Side-chain swaps in a nanobody against a TUDOR domain protein

The target is the hypervirulence associated protein TUDOR domain-containing protein of Dreissena polymorpha.

Target sequence: MTLWAAQARTAKFVGRQIRHKWIVDKETKKSKWYIGTVIDVVSGKDGDPQAVHEVLYKGEDNPYEVDGLQRDLDEGSLKFVDI

Starting nanobody, numbered sequentially like the target: EVQLVESGGGLVQPGGSLRLSCTTSTSLFSFDILGWYRQAPGKQRELVASIDTDDTTNYADSMKGRFTISRDNARNTVFLEMNNLTTEDTAVYYCNAKELIGEGVYLLYWGQGTQVTVSS

Modelled complex:
Amino acid sequence: MTLWAAQARTAKFVGRQIRHKWIVDKETKKSKWYIGTVIDVVSGKDGDPQAVHEVLYKGEDNPYEVDGLQRDLDEGSLKFVDI
Amino acid sequence: EVQLVESGGGLVQPGGSLRLSCTTSTSLFSFDILGWYRQAPGKQRELVASIDTDDTTNYADSMKGRFTISRDNARNTVFLEMNNLTTEDTAVYYCNAKELIGEGVYLLYWGQGTQVTVSS
Repeated sequence: MTLWAAQARTAKFVGRQIRHKWIVDKETKKSKWYIGTVIDVVSGKDGDPQAVHEVLYKGEDNPYEVDGLQRDLDEGSLKFVDI
Repeated sequence: EVQLVESGGGLVQPGGSLRLSCTTSTSLFSFDILGWYRQAPGKQRELVASIDTDDTTNYADSMKGRFTISRDNARNTVFLEMNNLTTEDTAVYYCNAKELIGEGVYLLYWGQGTQVTVSS
């Protein structure tokens, strides 16, 4: 067994604080980073590419249902803050 | 401020029926998807039923044939008719509304929940 296999990790989002980049002007493609907490999984399994999560962004009263958190993490448009 | 208020929960015997209602403070046409979720103690919240603006419905497999979602747009109310209830249906039932705000992104609105208890 290799050391890599013993240290392999899958991303678990529920309970984590994130910085999440969103495009805020599609004509100029300007983006902004938002701080949020992933509060639940809505469908699928936490960490799966097809999982849909519930995210509460700082300063918002209502959460958002957001797909693609693993994709965004892999592409660098989402980062964990609490690690 | 959008508010969702559930009613119609309670204690029912196995094999019984209940009708849940969810009244919204704004037009149902403000939302892209309306639905019911439930959460039993120690379990994850799960979809029960949803209905979109075209009246296309979706049901969790275990609820098909027993549960019916419908809406009354004039009264801003969403219903869940539950038939042939079992103890496994015991949970808090939540009304949910979703507003599409971007690609793959919905703004969520949740009710406070209504308790359904199936007990013999």

All structures and binding effects here are model predictions, not experimental findings.

1. Q: Is the L108R design predicted to bind more poorly than the starting nanobody, our first template?
A: Yes, far more poorly. In the binder's CDR3 loop, L108 rests against target E54, P63, Y64 and E65, while its backbone hydrogen-bonds to target N62 and P63. With arginine, no reliable binding arrangement emerges, suggesting that this spot prefers a nonpolar side chain despite the acids nearby.

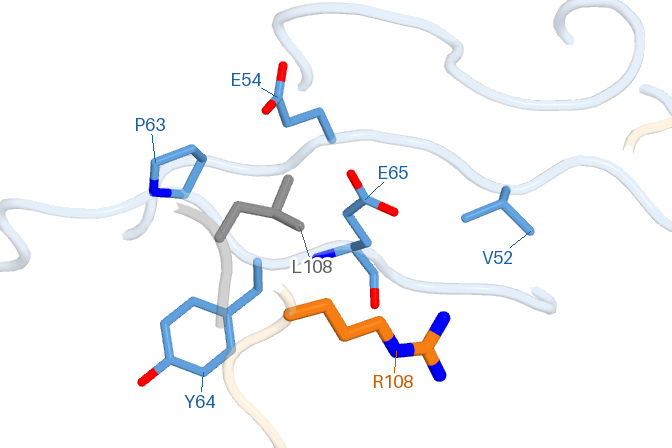
L108R beside target E54, P63, Y64 and E65, with the old side chain gray, the new one orange and target residues blue. Dashes in these pictures mark polar contacts in a single prediction; the discussion ignores those that don't recur across predictions.

2. Q: Would dropping the T56R plus E99K design mean missing a better predicted binder?
A: Yes, and it becomes the template. Neither binder position, 56 in CDR2 or 99 in CDR3, touches the target consistently before or after. Added positive charge may suit the acidic binding site, but neither swap can be credited alone.

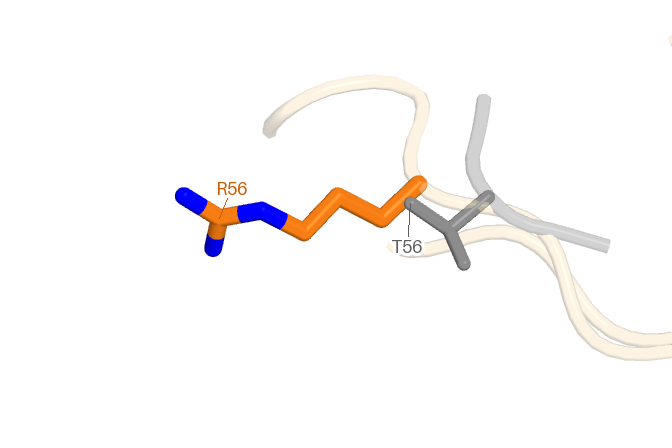
T56R, with no target residue near enough to draw.

3. Q: Does the G104H plus L108V design lose predicted affinity?
A: Yes, a great deal. H104 still touches and hydrogen-bonds to target D67, but glycine's bond between the two backbones is gone. The shorter V108 no longer reaches target E54 or Y64, and binder Y106 stops leaning on target E65. Either swap could contribute.

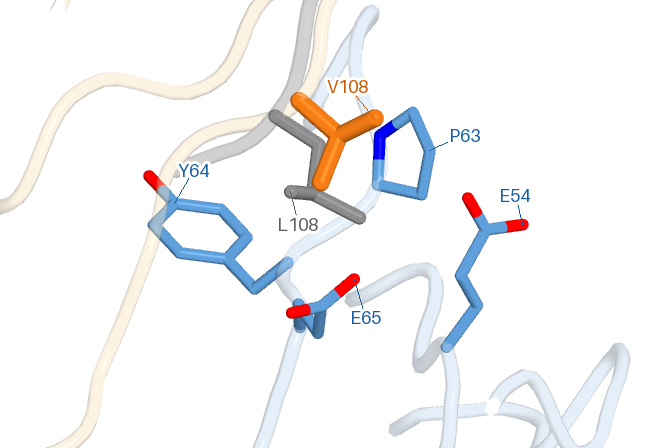
L108V beside target E54, P63, Y64 and E65.

4. Q: What do Y106R and L107K together do to predicted affinity?
A: They raise it, and both enter the template. R106 keeps the backbone hydrogen bond to target E65 and replaces tyrosine's packing there with a salt bridge. K107 lies against target N62 and Y64, as leucine did. Better charge matching is a plausible reason for the pair's gain.

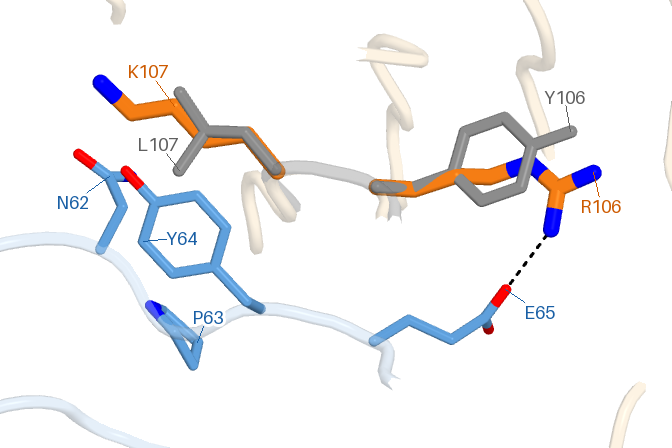
Y106R and L107K along target N62, P63, Y64 and E65.

5. Q: Is the L108E design a poorer predicted binder than the template?
A: Yes, much poorer. The model can no longer place the nanobody with confidence. Glutamate puts a negative charge where leucine nestled against target E54 and E65, so repulsion probably compounds the loss of nonpolar contact.

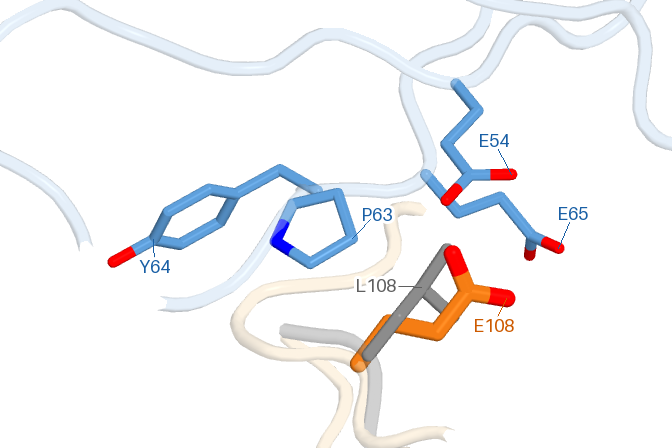
L108E overlaid on the template's pose, beside target E54, P63, Y64 and E65.

6. Q: If Y109W were left off the panel, would a better predicted binder be missed?
A: Yes, so the swap is carried forward. Both rings lie against target N62, while binder R106 gains packing with target E65 and a salt bridge to target D67. The larger ring may help seat the loop.

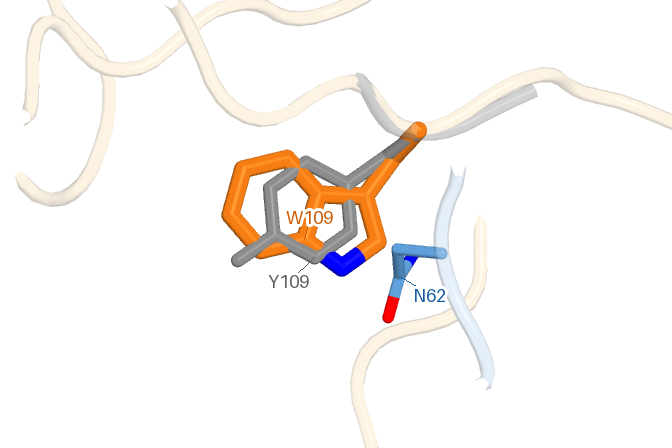
Y109W beside target N62.

7. Q: Does the design with G104S and L108D lose affinity in the model?
A: Yes, heavily. No dependable complex is predicted in place of the one where G104 bonded to target D67 and L108 sat against target E54 and E65. Aspartate near those acids is a likely cause, though serine's share is unknown.

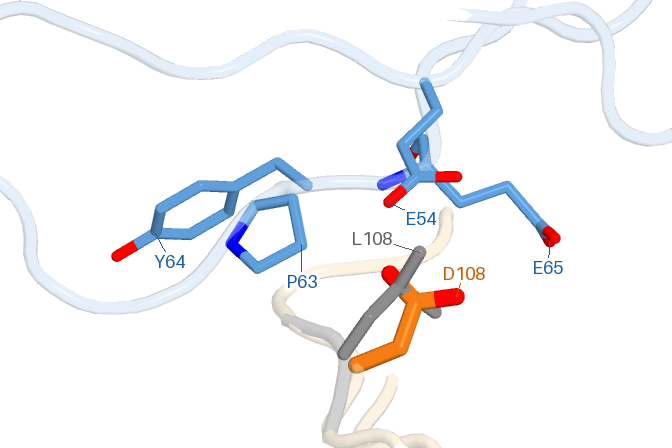
L108D overlaid on the template's pose, beside target E54, P63, Y64 and E65.

8. Q: What does K107L do to computed affinity?
A: It lowers it sharply. K107 touched target N62 and Y64, and with leucine the binder's placement becomes uncertain. The contacts do not explain this, since leucine touched the same residues in the starting nanobody.

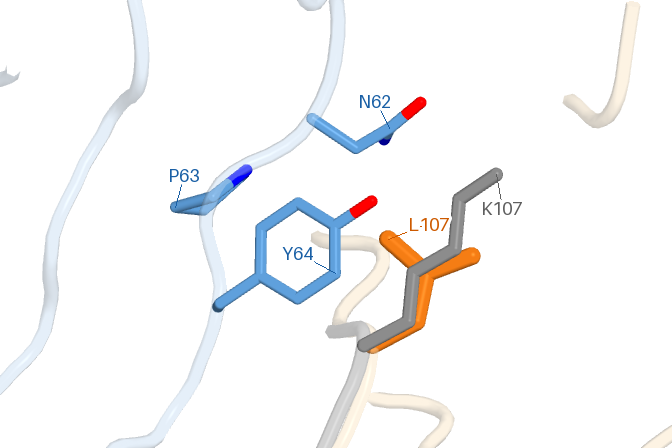
K107L beside target N62, P63 and Y64.

9. Q: Is the L108V design expected to bind more poorly than the template?
A: Yes, it is. Valine keeps the backbone bond to target P63 and still touches target P63, Y64 and E65, but loses the contact with target E54 and the hydrogen bond to target N62. Binder W109 also leaves that asparagine. Being nonpolar seems insufficient without leucine's reach.

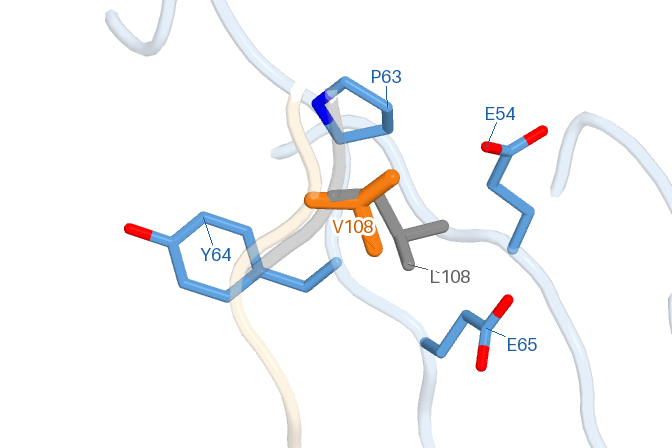
L108V beside target E54, P63, Y64 and E65.

10. Q: Would discarding the G104Y plus K107L design mean missing a better predicted binder?
A: No, predicted binding falls steeply. G104 bonded to the backbone of target D67 and K107 touched target N62 and Y64, but this design finds no convincing fit. K107L alone was already damaging on this template, so tyrosine's effect is unclear.

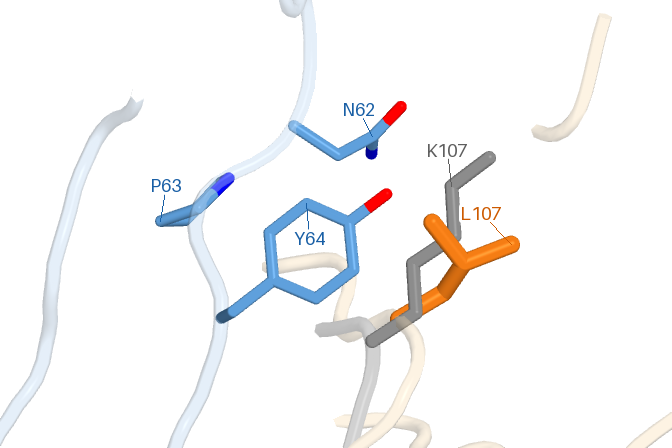
K107L overlaid on the template's pose, beside target N62, P63 and Y64.

11. Q: Does the R106K plus L108F design lose predicted affinity?
A: Yes, by a wide margin. The template has R106 bridging to target E65 and D67 and L108 against target P63 and Y64, whereas this design has no trustworthy pose. Lysine keeps the charge, so phenylalanine's bulk is a reasonable suspect, though the swaps are not separated.

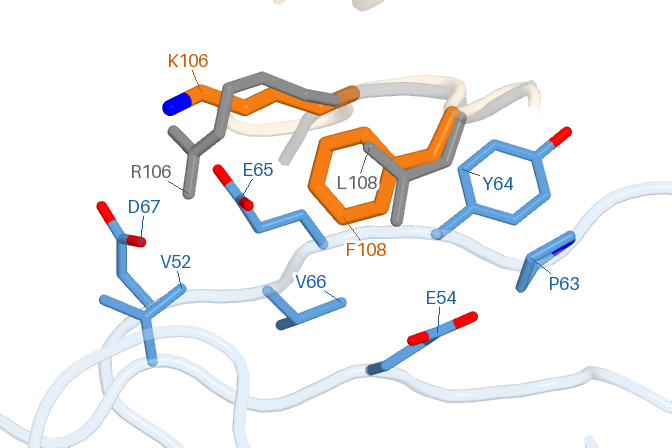
R106K and L108F overlaid on the template's pose, near target E54 and P63 through D67.

12. Q: What happens to modelled affinity with K107S and L108N?
A: It drops greatly. The old side chains together covered target E54 and N62 through E65, and their replacements leave the binding arrangement unresolved. Small polar residues probably supply too little packing surface.

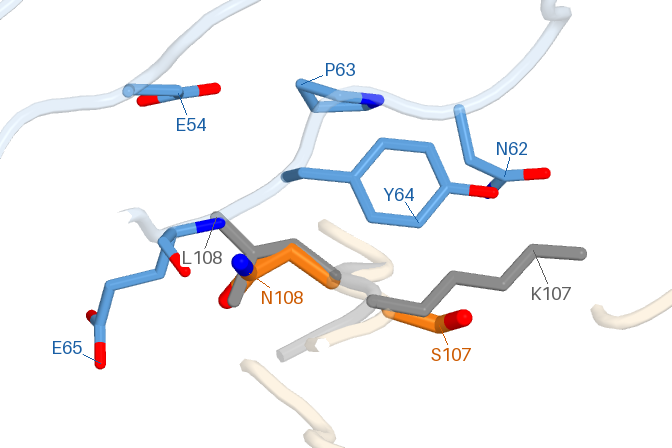
K107S and L108N overlaid on the template's pose, near target E54 and N62 through E65.

13. Q: Is the L108Q plus W109H design a poorer predicted binder than the template?
A: Yes, far poorer. The model does not settle on a complex. Making both side chains more polar may undermine the packing of L108 around target P63 and of W109 against target N62.

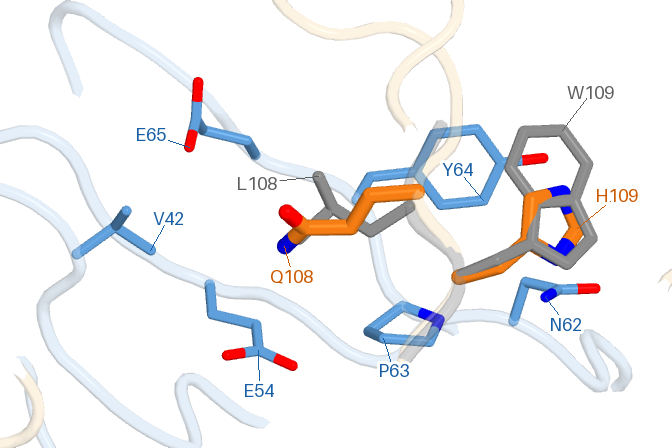
L108Q and W109H overlaid on the template's pose, near target V42, E54 and N62 through E65.

14. Q: Would skipping G102R mean missing a better predicted binder?
A: Yes, and this design becomes the template. Glycine made no lasting contact, whereas R102 hydrogen-bonds to the backbone of target I23. Binder V105 also gains contact with target V66. These additions appear to outweigh binder R106 losing its packing on target E65 and its salt bridge to target D67.

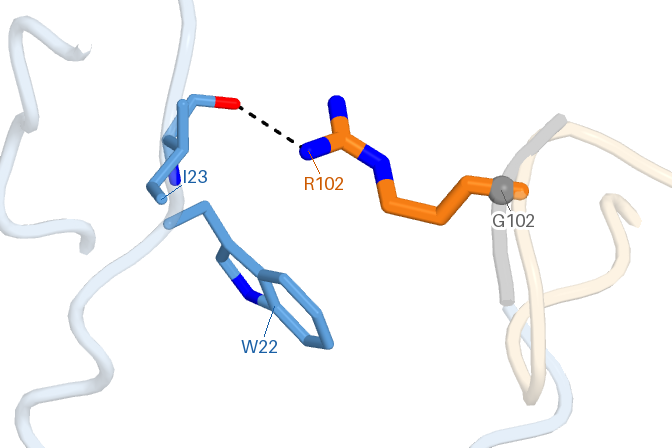
G102R beside target W22 and I23.

15. Q: Does the R106Y design lose predicted affinity?
A: No, it is roughly preserved, and the template keeps R106. Tyrosine trades the salt bridge with target E65 for packing against it. The backbone hydrogen bond to that residue persists and may matter more than the choice between these side chains.

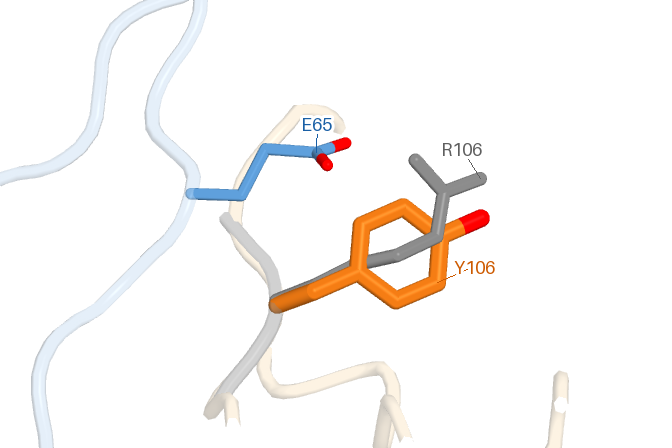
R106Y beside target E65.

16. Q: What do G104N and L108K do to expected affinity?
A: They lower it greatly. N104 adds hydrogen bonds to target D67 and D72, and K108 forms salt bridges with target E54 and E65. However, the binder shifts, leucine's contacts with target N62, P63 and Y64 vanish, and binder Y37 and Q44 let go of target V41, V42 and G44. The new polar bonds apparently cannot repay the lost fit.

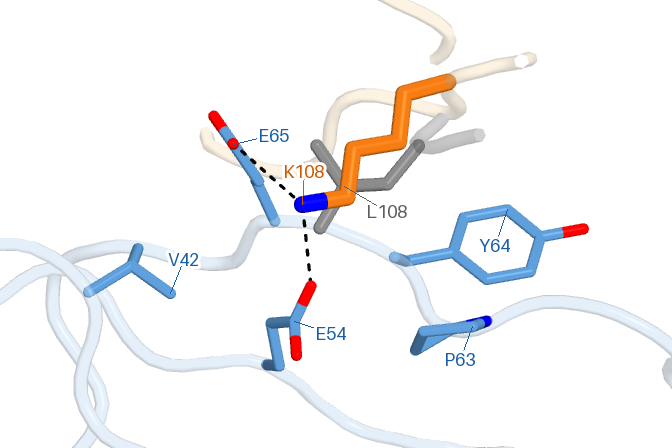
L108K beside target V42, E54, P63, Y64 and E65.

17. Q: Is the K107L plus W109Y design predicted to bind more poorly than the template?
A: No, about equally, and the template stays. L107 touches target N62 and Y64 and Y109 touches target N62, just as lysine and tryptophan did.

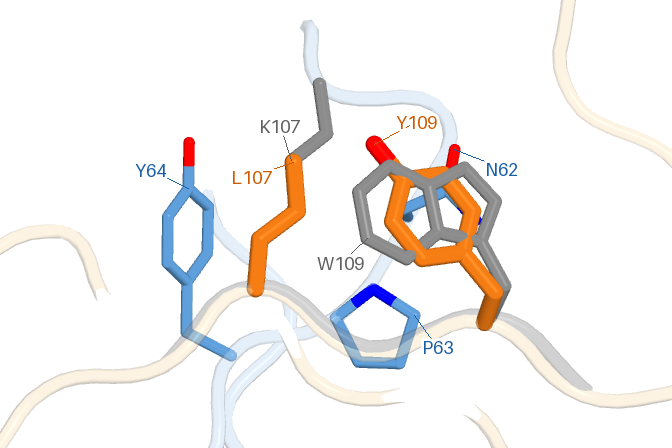
K107L and W109Y beside target N62, P63 and Y64.

18. Q: Would omitting K107L alone, made on the current template, mean missing a better predicted binder?
A: No, predicted binding is about the same, so K107 stays. Both residues lie against target N62 and Y64. This swap was very costly in design 8, and the templates differ only by G102R, so R102's extra bond or charge may make the lysine dispensable.

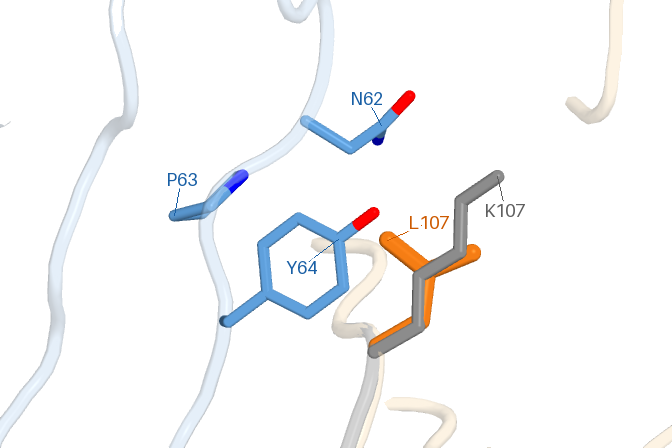
K107L beside target N62, P63 and Y64.

The best overall is design 14, which carries T56R, E99K, G102R, Y106R, L107K and Y109W. It is predicted to bind far better than the starting nanobody, with a confidently modelled interface.

Final sequence: EVQLVESGGGLVQPGGSLRLSCTTSTSLFSFDILGWYRQAPGKQRELVASIDTDDRTNYADSMKGRFTISRDNARNTVFLEMNNLTTEDTAVYYCNAKKLIREGVRKLWWGQGTQVTVSS

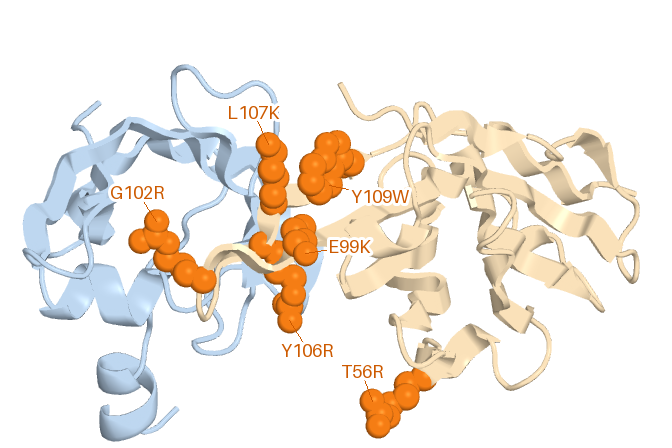
The final complex, with the target pale blue, the binder pale orange and side chains that differ from the start as orange spheres.

What does this target want from a binder? The predictions favor a CDR3 that runs along the target's backbone, with binder G104, R106 and L108 hydrogen-bonded to target D67, E65 and P63 respectively. Binder I101 and V105 add nonpolar contact around target Y64. From the framework, binder R45 pairs with target D40 and E54, binder W110 bonds to target E54, and binder Y37 and Q44 rest on target V42 and V41.

They also favor positive charge around this acidic site: arginine at binder position 102, reaching target I23, and the jointly tested pairs R56 with K99 and R106 with K107. Once R102 is present, position 106 accepts arginine or tyrosine, 107 lysine or leucine, and 109 tryptophan or tyrosine.

Above all, the predictions favor keeping leucine at binder position 108. Arginine, glutamate and valine each do worse alone, as does every paired swap that removes it, even one that gains salt bridges. Glycine is the cautious choice at 104, although its replacements appear only alongside other suspect swaps.